# Fitting a minibinder to a strand edge and its hydrophobic flank

An exposed β-strand with hydrophobic side chains beside it poses a double problem. A partner must match the strand's backbone hydrogen bonds and nearby charges while covering the greasy surface next door. The target here, a TNase-like domain-containing protein from Gammaproteobacteria, presents such a site to a 71-residue minibinder.

Target sequence: MTDYHHYRCHVSRVVDGDTVDLVVDLGFRISIDVRVRLAGIDAPERYTEDGKKATARMNELASGITSVRTEKTGKYGRWLATLHDRDGRDINALLVEEGHARLWR

Starting binder: MDVLEFEGRRVHMDIDEDIVRNYDFVARRLYRILRYWGFSRREAERVIRRLRREVRRLRRRLRRRGGGRHR

Backbone model:
Amino acid sequence: MTDYHHYRCHVSRVVDGDTVDLVVDLGFRISIDVRVRLAGIDAPERYTEDGKKATARMNELASGITSVRTEKTGKYGRWLATLHDRDGRDINALLVEEGHARLWR
Amino acid sequence: MDVLEFEGRRVHMDIDEDIVRNYDFVARRLYRILRYWGFSRREAERVIRRLRREVRRLRRRLRRRGGGRHR
Repeated sequence: MTDYHHYRCHVSRVVDGDTVDLVVDLGFRISIDVRVRLAGIDAPERYTEDGKKATARMNELASGITSVRTEKTGKYGRWLATLHDRDGRDINALLVEEGHARLWR
Repeated sequence: MDVLEFEGRRVHMDIDEDIVRNYDFVARRLYRILRYWGFSRREAERVIRRLRREVRRLRRRLRRRGGGRHR
């Protein structure tokens, strides 16, 4: 009935290859701004050459991202999340497949 | 349209007549969702207080348009 872990959203800002700011639709004409980190992956640091490539790829994907599935916060209060595009493609997994991030448990 | 800020987090609300009609249901559901997203009890309550204020404001506007009709 109620799934508190899955929401429609759009990306408002790309911070780097594994961190984005979202506007998350809570229903009832109410939304929140939240920063999320992509769960289970690790992109290179944003100021490195590989990090810049990962960030650029995330910027290309951002407009197509339409939903977020959240995990409860990790340590230090940061939300961990999986993002999907309009076709249901897992963006976290896509970045790994393309070599822009690696799996991180 | 209304916005609340909490240490860099924003809650945006743009309530309408349907929310006014269903206020009790909306308020209870919204509180639980805000708590899920990590808003504290005080923060969630502040959002609900603002929602109540906006509902009362909109209810008064609707009464003026309807010639004093209640709700």

At the start, the binder's second strand pairs with target S31 and D33, and the following loop offers acidic side chains to target R29. The binder's first helix runs across target F28, I30 and L26 toward target Y7 and W79.

Every structure here, and every rise, fall or standstill in affinity, is computed rather than measured. Each mutant is made from the best design so far, the incumbent, and compared with it. Edits are always in the binder, and target residues are labelled as such.

## 1. I33L

I33, in the first helix, rests against target Y4 and L26. With leucine there, predicted affinity rises, and this mutant becomes the incumbent. L33 keeps target L26 and trades target Y4 for Y7. Moving the side chain's branch away from the backbone probably suits both the helix and this surface.

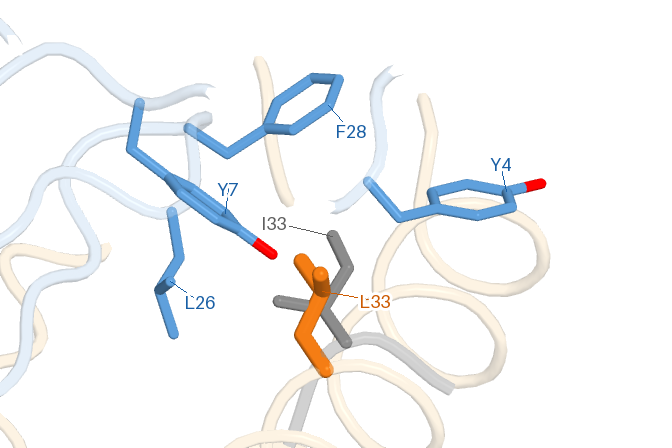
I33L, with the old side chain in gray, the new one in orange, and target Y4, Y7, L26 and F28 in blue. Only one of the repeated predictions is pictured each time, with dashes for its possible hydrogen bonds; the discussion ignores those that don't recur across predictions.

## 2. R29Y/L34M

Both helix positions are peripheral: binder R29 grazes target L26, and L34 grazes target L26 and I32. Predicted affinity falls sharply. Y29 gains a hydrogen bond to the backbone of target L26 and leans on target F28, while M34 makes no lasting contact. These contacts do not explain the loss, and either edit could be responsible.

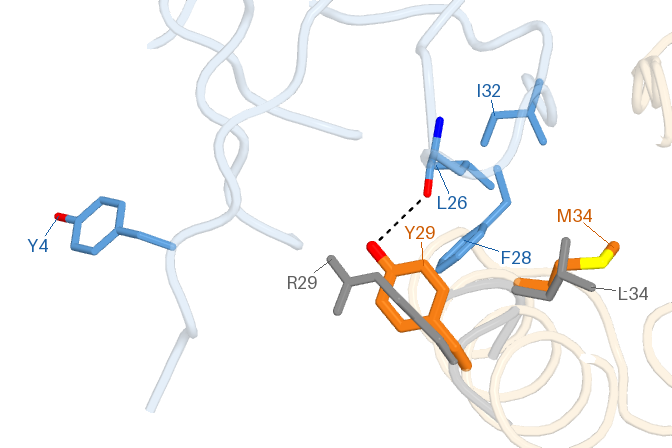
R29Y/L34M beside target Y4, L26, F28 and I32.

## 3. N22D

N22, early in the first helix, only brushes target F28. Predicted affinity holds about level, so the incumbent stays. D22 has no stable partner on the target, although binder I15 and R29 pick up contacts with target I30 and F28, respectively. The original amide seems to contribute little.

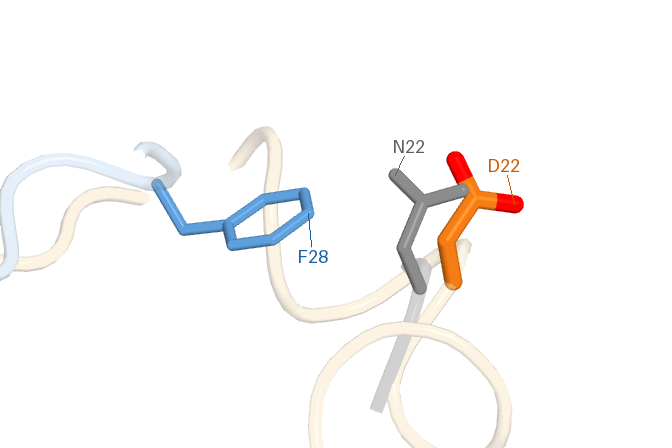
N22D near target F28.

## 4. W37V

W37, at the far end of the helix, hydrogen-bonds to target Y7 and nestles among target Y7, V24, I32, V34, T70 and W79. The edit brings a steep fall in predicted affinity. Valine reaches only target I32 and W79, and binder Y36 and F39 lose contacts too. It is probably too small to fill this largely hydrophobic pocket.

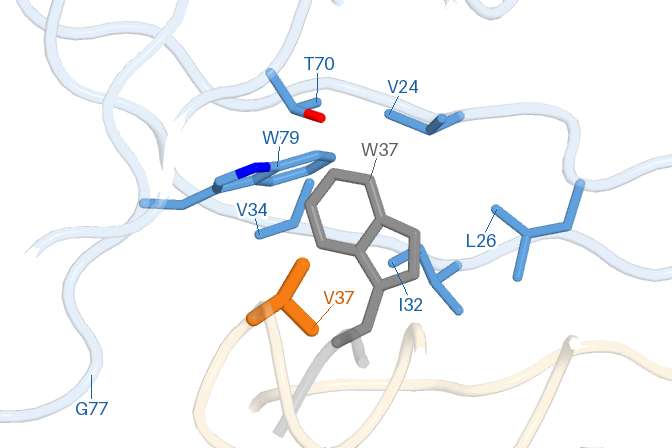
W37V among target V24, L26, I32, V34, T70 and W79.

## 5. R10Y/V26M

R10, on the second strand, holds target D33 through both backbone hydrogen bonding and a salt bridge. V26, on the helix, touches target F28. Predicted affinity falls a long way. M26 still meets target F28, but Y10 merely skims target S31, I32 and D33. The lost pairing and charge attraction are the likeliest causes, though V26M may share the blame.

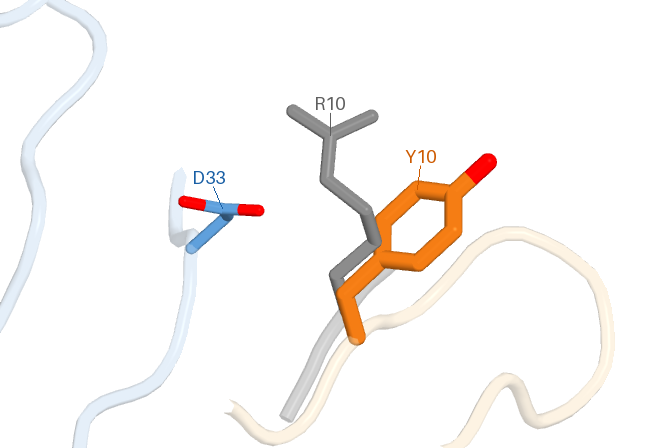
R10Y opposite target D33.

## 6. L34R

L34 makes only glancing contact with target L26 and I32. With arginine in its place, predicted affinity falls heavily. The mutant cannot be placed reliably on the target, so there are no new contacts to interpret. One possibility is that leucine supports the binder's own hydrophobic packing, which might also account for the result of mutant 2.

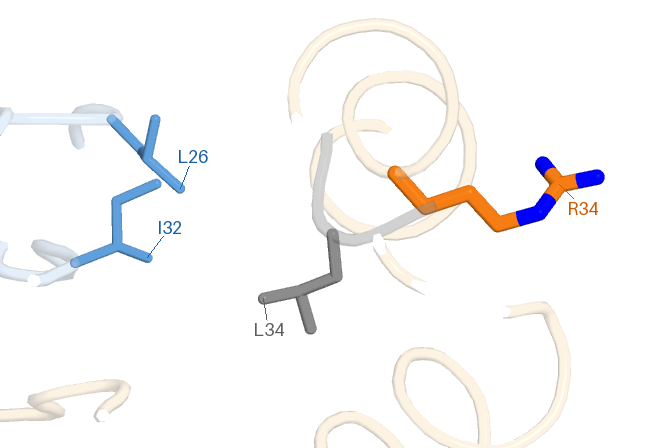
L34R with target L26 and I32.

## 7. R29F

Binder R29, lightly touching target L26, now changes alone. Predicted affinity falls. F29 finds no steady hold on the target, and W37 loses its hydrogen bond to target Y7. A flexible, polar side chain may suit this rim position better than a ring left without a partner.

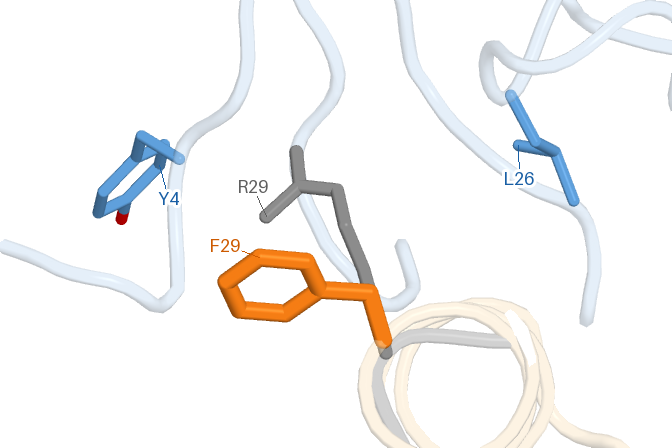
R29F near target Y4 and L26.

## 8. D16E/F25L

Loop residue D16 forms a salt bridge with target R29, and helix residue F25 lies against target F28. The pair of edits lowers predicted affinity. E16 touches target R29 without the salt bridge, and L25 no longer reaches the target consistently. Both edits conserve chemical character, so length and shape probably matter here, but their effects cannot be separated.

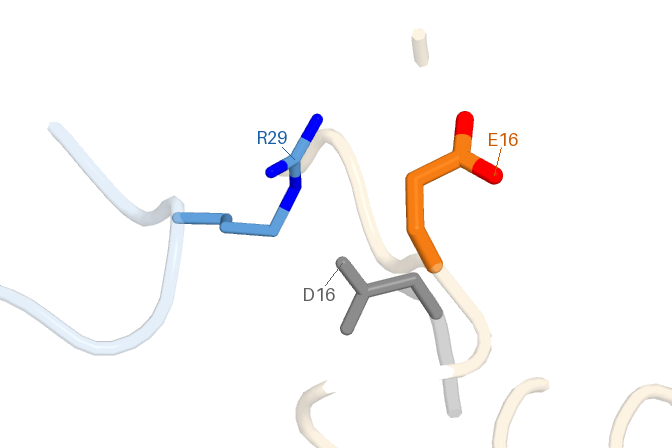
D16E beside target R29.

## 9. H12R/D18N

Strand residue H12 pairs with the backbone of target S31 and hydrogen-bonds to target D33. D18, near the start of the helix, has no regular target contact. Predicted affinity rises, and both edits join I33L in the incumbent.

R12 preserves the backbone pairing and forms a salt bridge with target D33. N18 settles against target F28, and binder I19 reaches target I30. The gain could come from better charge matching on the strand, from removing a charge near an aromatic ring, or from both.

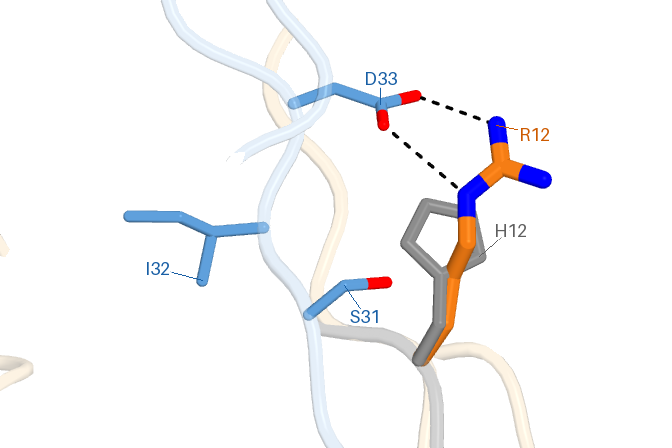
H12R across from target S31, I32 and D33.

## 10. Y36E

Y36, late in the helix, hydrogen-bonds to target H5 and T70 and touches target H5 and T73. Glutamate raises predicted affinity and is carried forward. E36 gives up those contacts for a hydrogen bond to target Y7. A carboxylate is a good acceptor for a tyrosine hydroxyl, and a well-placed bond may be worth more here than the old ring's broader contact.

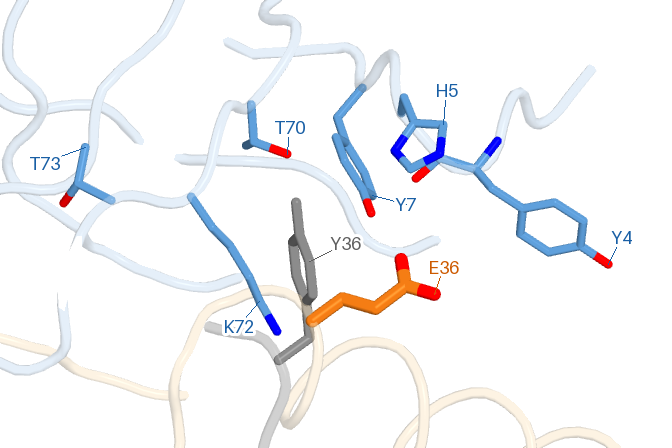
Y36E with target Y4, H5, Y7, T70, K72 and T73.

## 11. R10N/D14W

R10 and loop residue D14 each combine backbone pairing with a salt bridge, to target D33 and target R29 respectively. Predicted affinity falls for this mutant. Both backbone links survive, N10 hydrogen-bonds to target D33, and W14 lies along target R29, but neither salt bridge remains. This suggests that complementary charge adds to strand pairing at one or both positions.

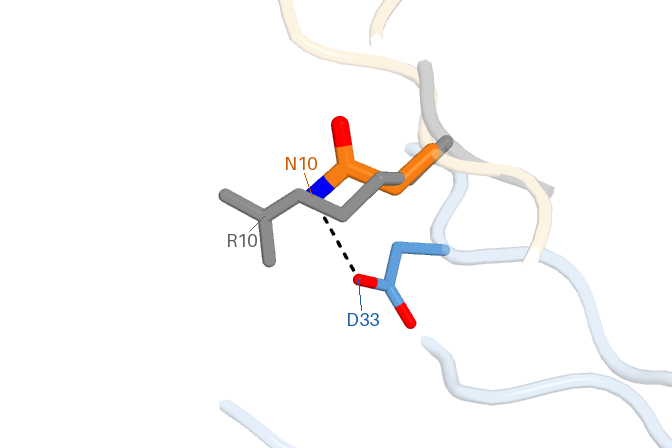
R10N facing target D33.

## 12. R12T/N18F

R12 pairs with target S31 and bridges to target D33, while N18 touches target F28. A large fall in predicted affinity follows. T12 retains the backbone bond but loses the salt bridge, and F18 still meets target F28. Elsewhere, binder I19 leaves target I30, and binder R29 loses a hydrogen bond that the incumbent makes to the backbone of target L26. The missing charge is a plausible cause, although the bulkier F18 could also shift the helix.

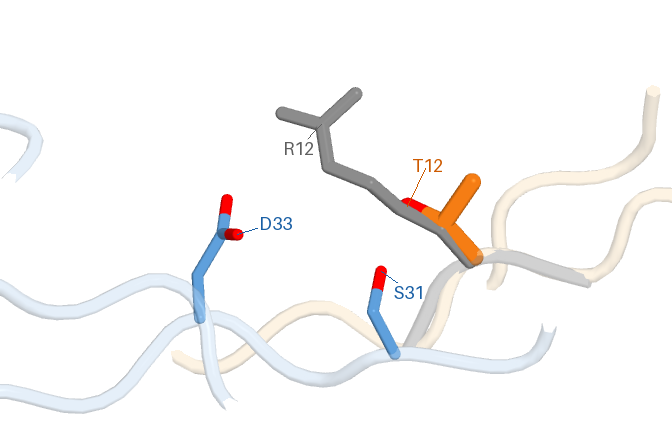
R12T alongside target S31 and D33.

## 13. V26I/F39I

V26 contacts target F28, and F39, in the loop after the helix, covers target I32. Predicted affinity falls steeply. Each isoleucine keeps its predecessor's partner, so the direct contacts offer no explanation. However, binder N18, R29 and W37 lose their holds on target F28, L26 and I32, respectively, hinting that one or both new shapes disturb how the helix sits.

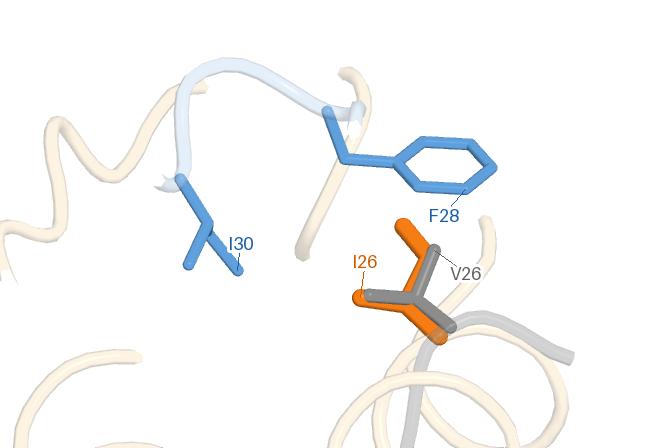
V26I next to target F28 and I30.

## 14. W37V

This edit recurs in the newer incumbent, where W37 is surrounded by target Y7, V24, I32, V34, V68, T70 and W79. Again predicted affinity falls sharply. V37 touches only target V34 and W79. Tryptophan has no hydrogen bond to lose in this background, which strengthens the inference that its main job is to fill the pocket.

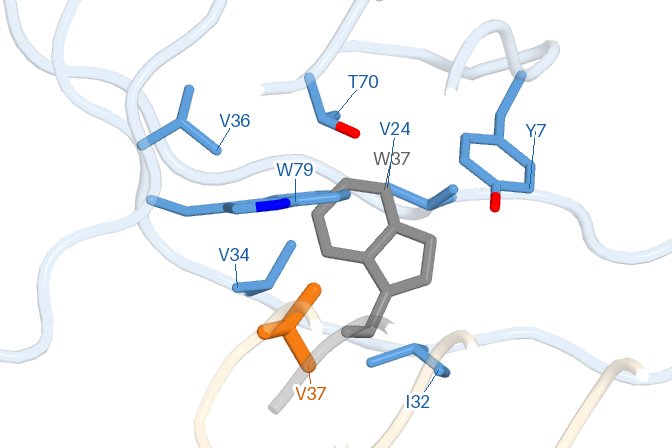
W37V amid target Y7, V24, I32, V34, V36, T70 and W79.

## 15. W37H

Histidine replaces the same pocket-lining tryptophan, and predicted affinity falls far below the incumbent's. H37 stays against target Y7 and W79 but misses target V24, I32, V34, V68 and T70. Aromatic character alone appears insufficient when the ring is smaller and more polar.

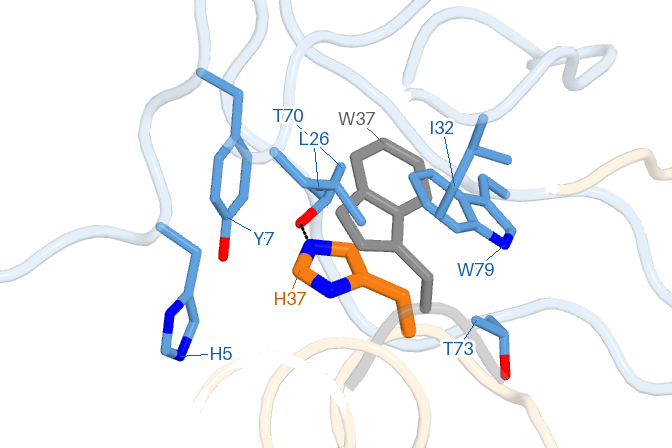
W37H with target H5, Y7, L26, I32, T70 and W79.

## 16. R29N/W37M

Binder R29 hydrogen-bonds to the backbone of target L26, and W37 occupies its pocket. Predicted affinity falls, though less than with valine or histidine at position 37. N29 loses touch with the target, while M37 retains target Y7, V24, I32 and W79. A long hydrophobic chain may partly stand in for tryptophan, but each edit's share of the loss is unknown.

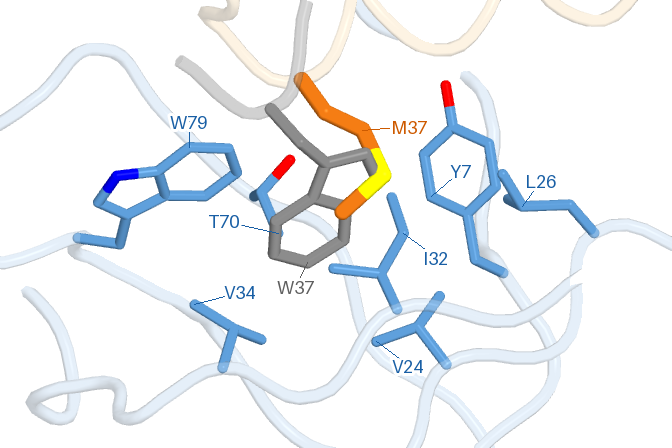
W37M among target Y7, V24, L26, I32, V34, T70 and W79.

## The final design and what this target wants

The best design is mutant 10, which carries H12R/D18N/I33L/Y36E. Its predicted affinity is far above that of the start, and its interface is modelled with confidence.

Final binder: MDVLEFEGRRVRMDIDENIVRNYDFVARRLYRLLREWGFSRREAERVIRRLRREVRRLRRRLRRRGGGRHR

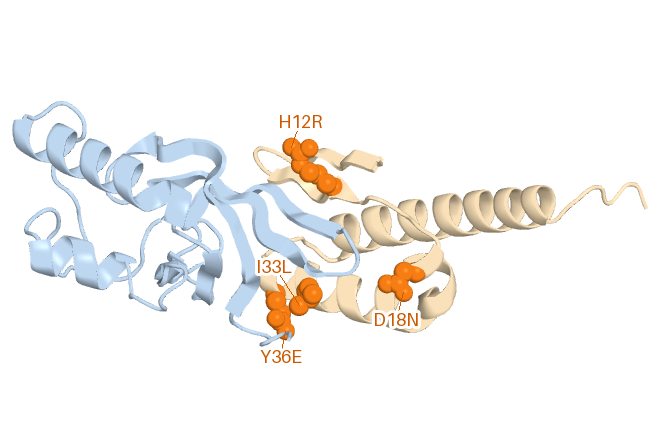
The final complex, with the target in pale blue, the binder in pale orange, and the side chains of H12R/D18N/I33L/Y36E as orange spheres.

The predictions favor a binder that pairs with the backbone of target R29, S31 and D33 and matches the charges along that edge. Arginines at binder positions 10 and 12 face target D33, and aspartates at 14 and 16 face target R29.

On the helix, the clearest preference is for tryptophan at 37, filling the pocket lined by target Y7, I32 and W79. Leucine at 33 and glutamate at 36 are favored beside it, both engaging target Y7. Binder N18, I19, F25 and V26 gather around target F28, while V11 and F39 cover target I32.

The predictions argue against a smaller side chain at 37, arginine in place of L34, and an aromatic ring at binder position 29. Paired edits also warn against giving up the salt bridges, or assuming that similar hydrophobic side chains are interchangeable around target F28 and I32.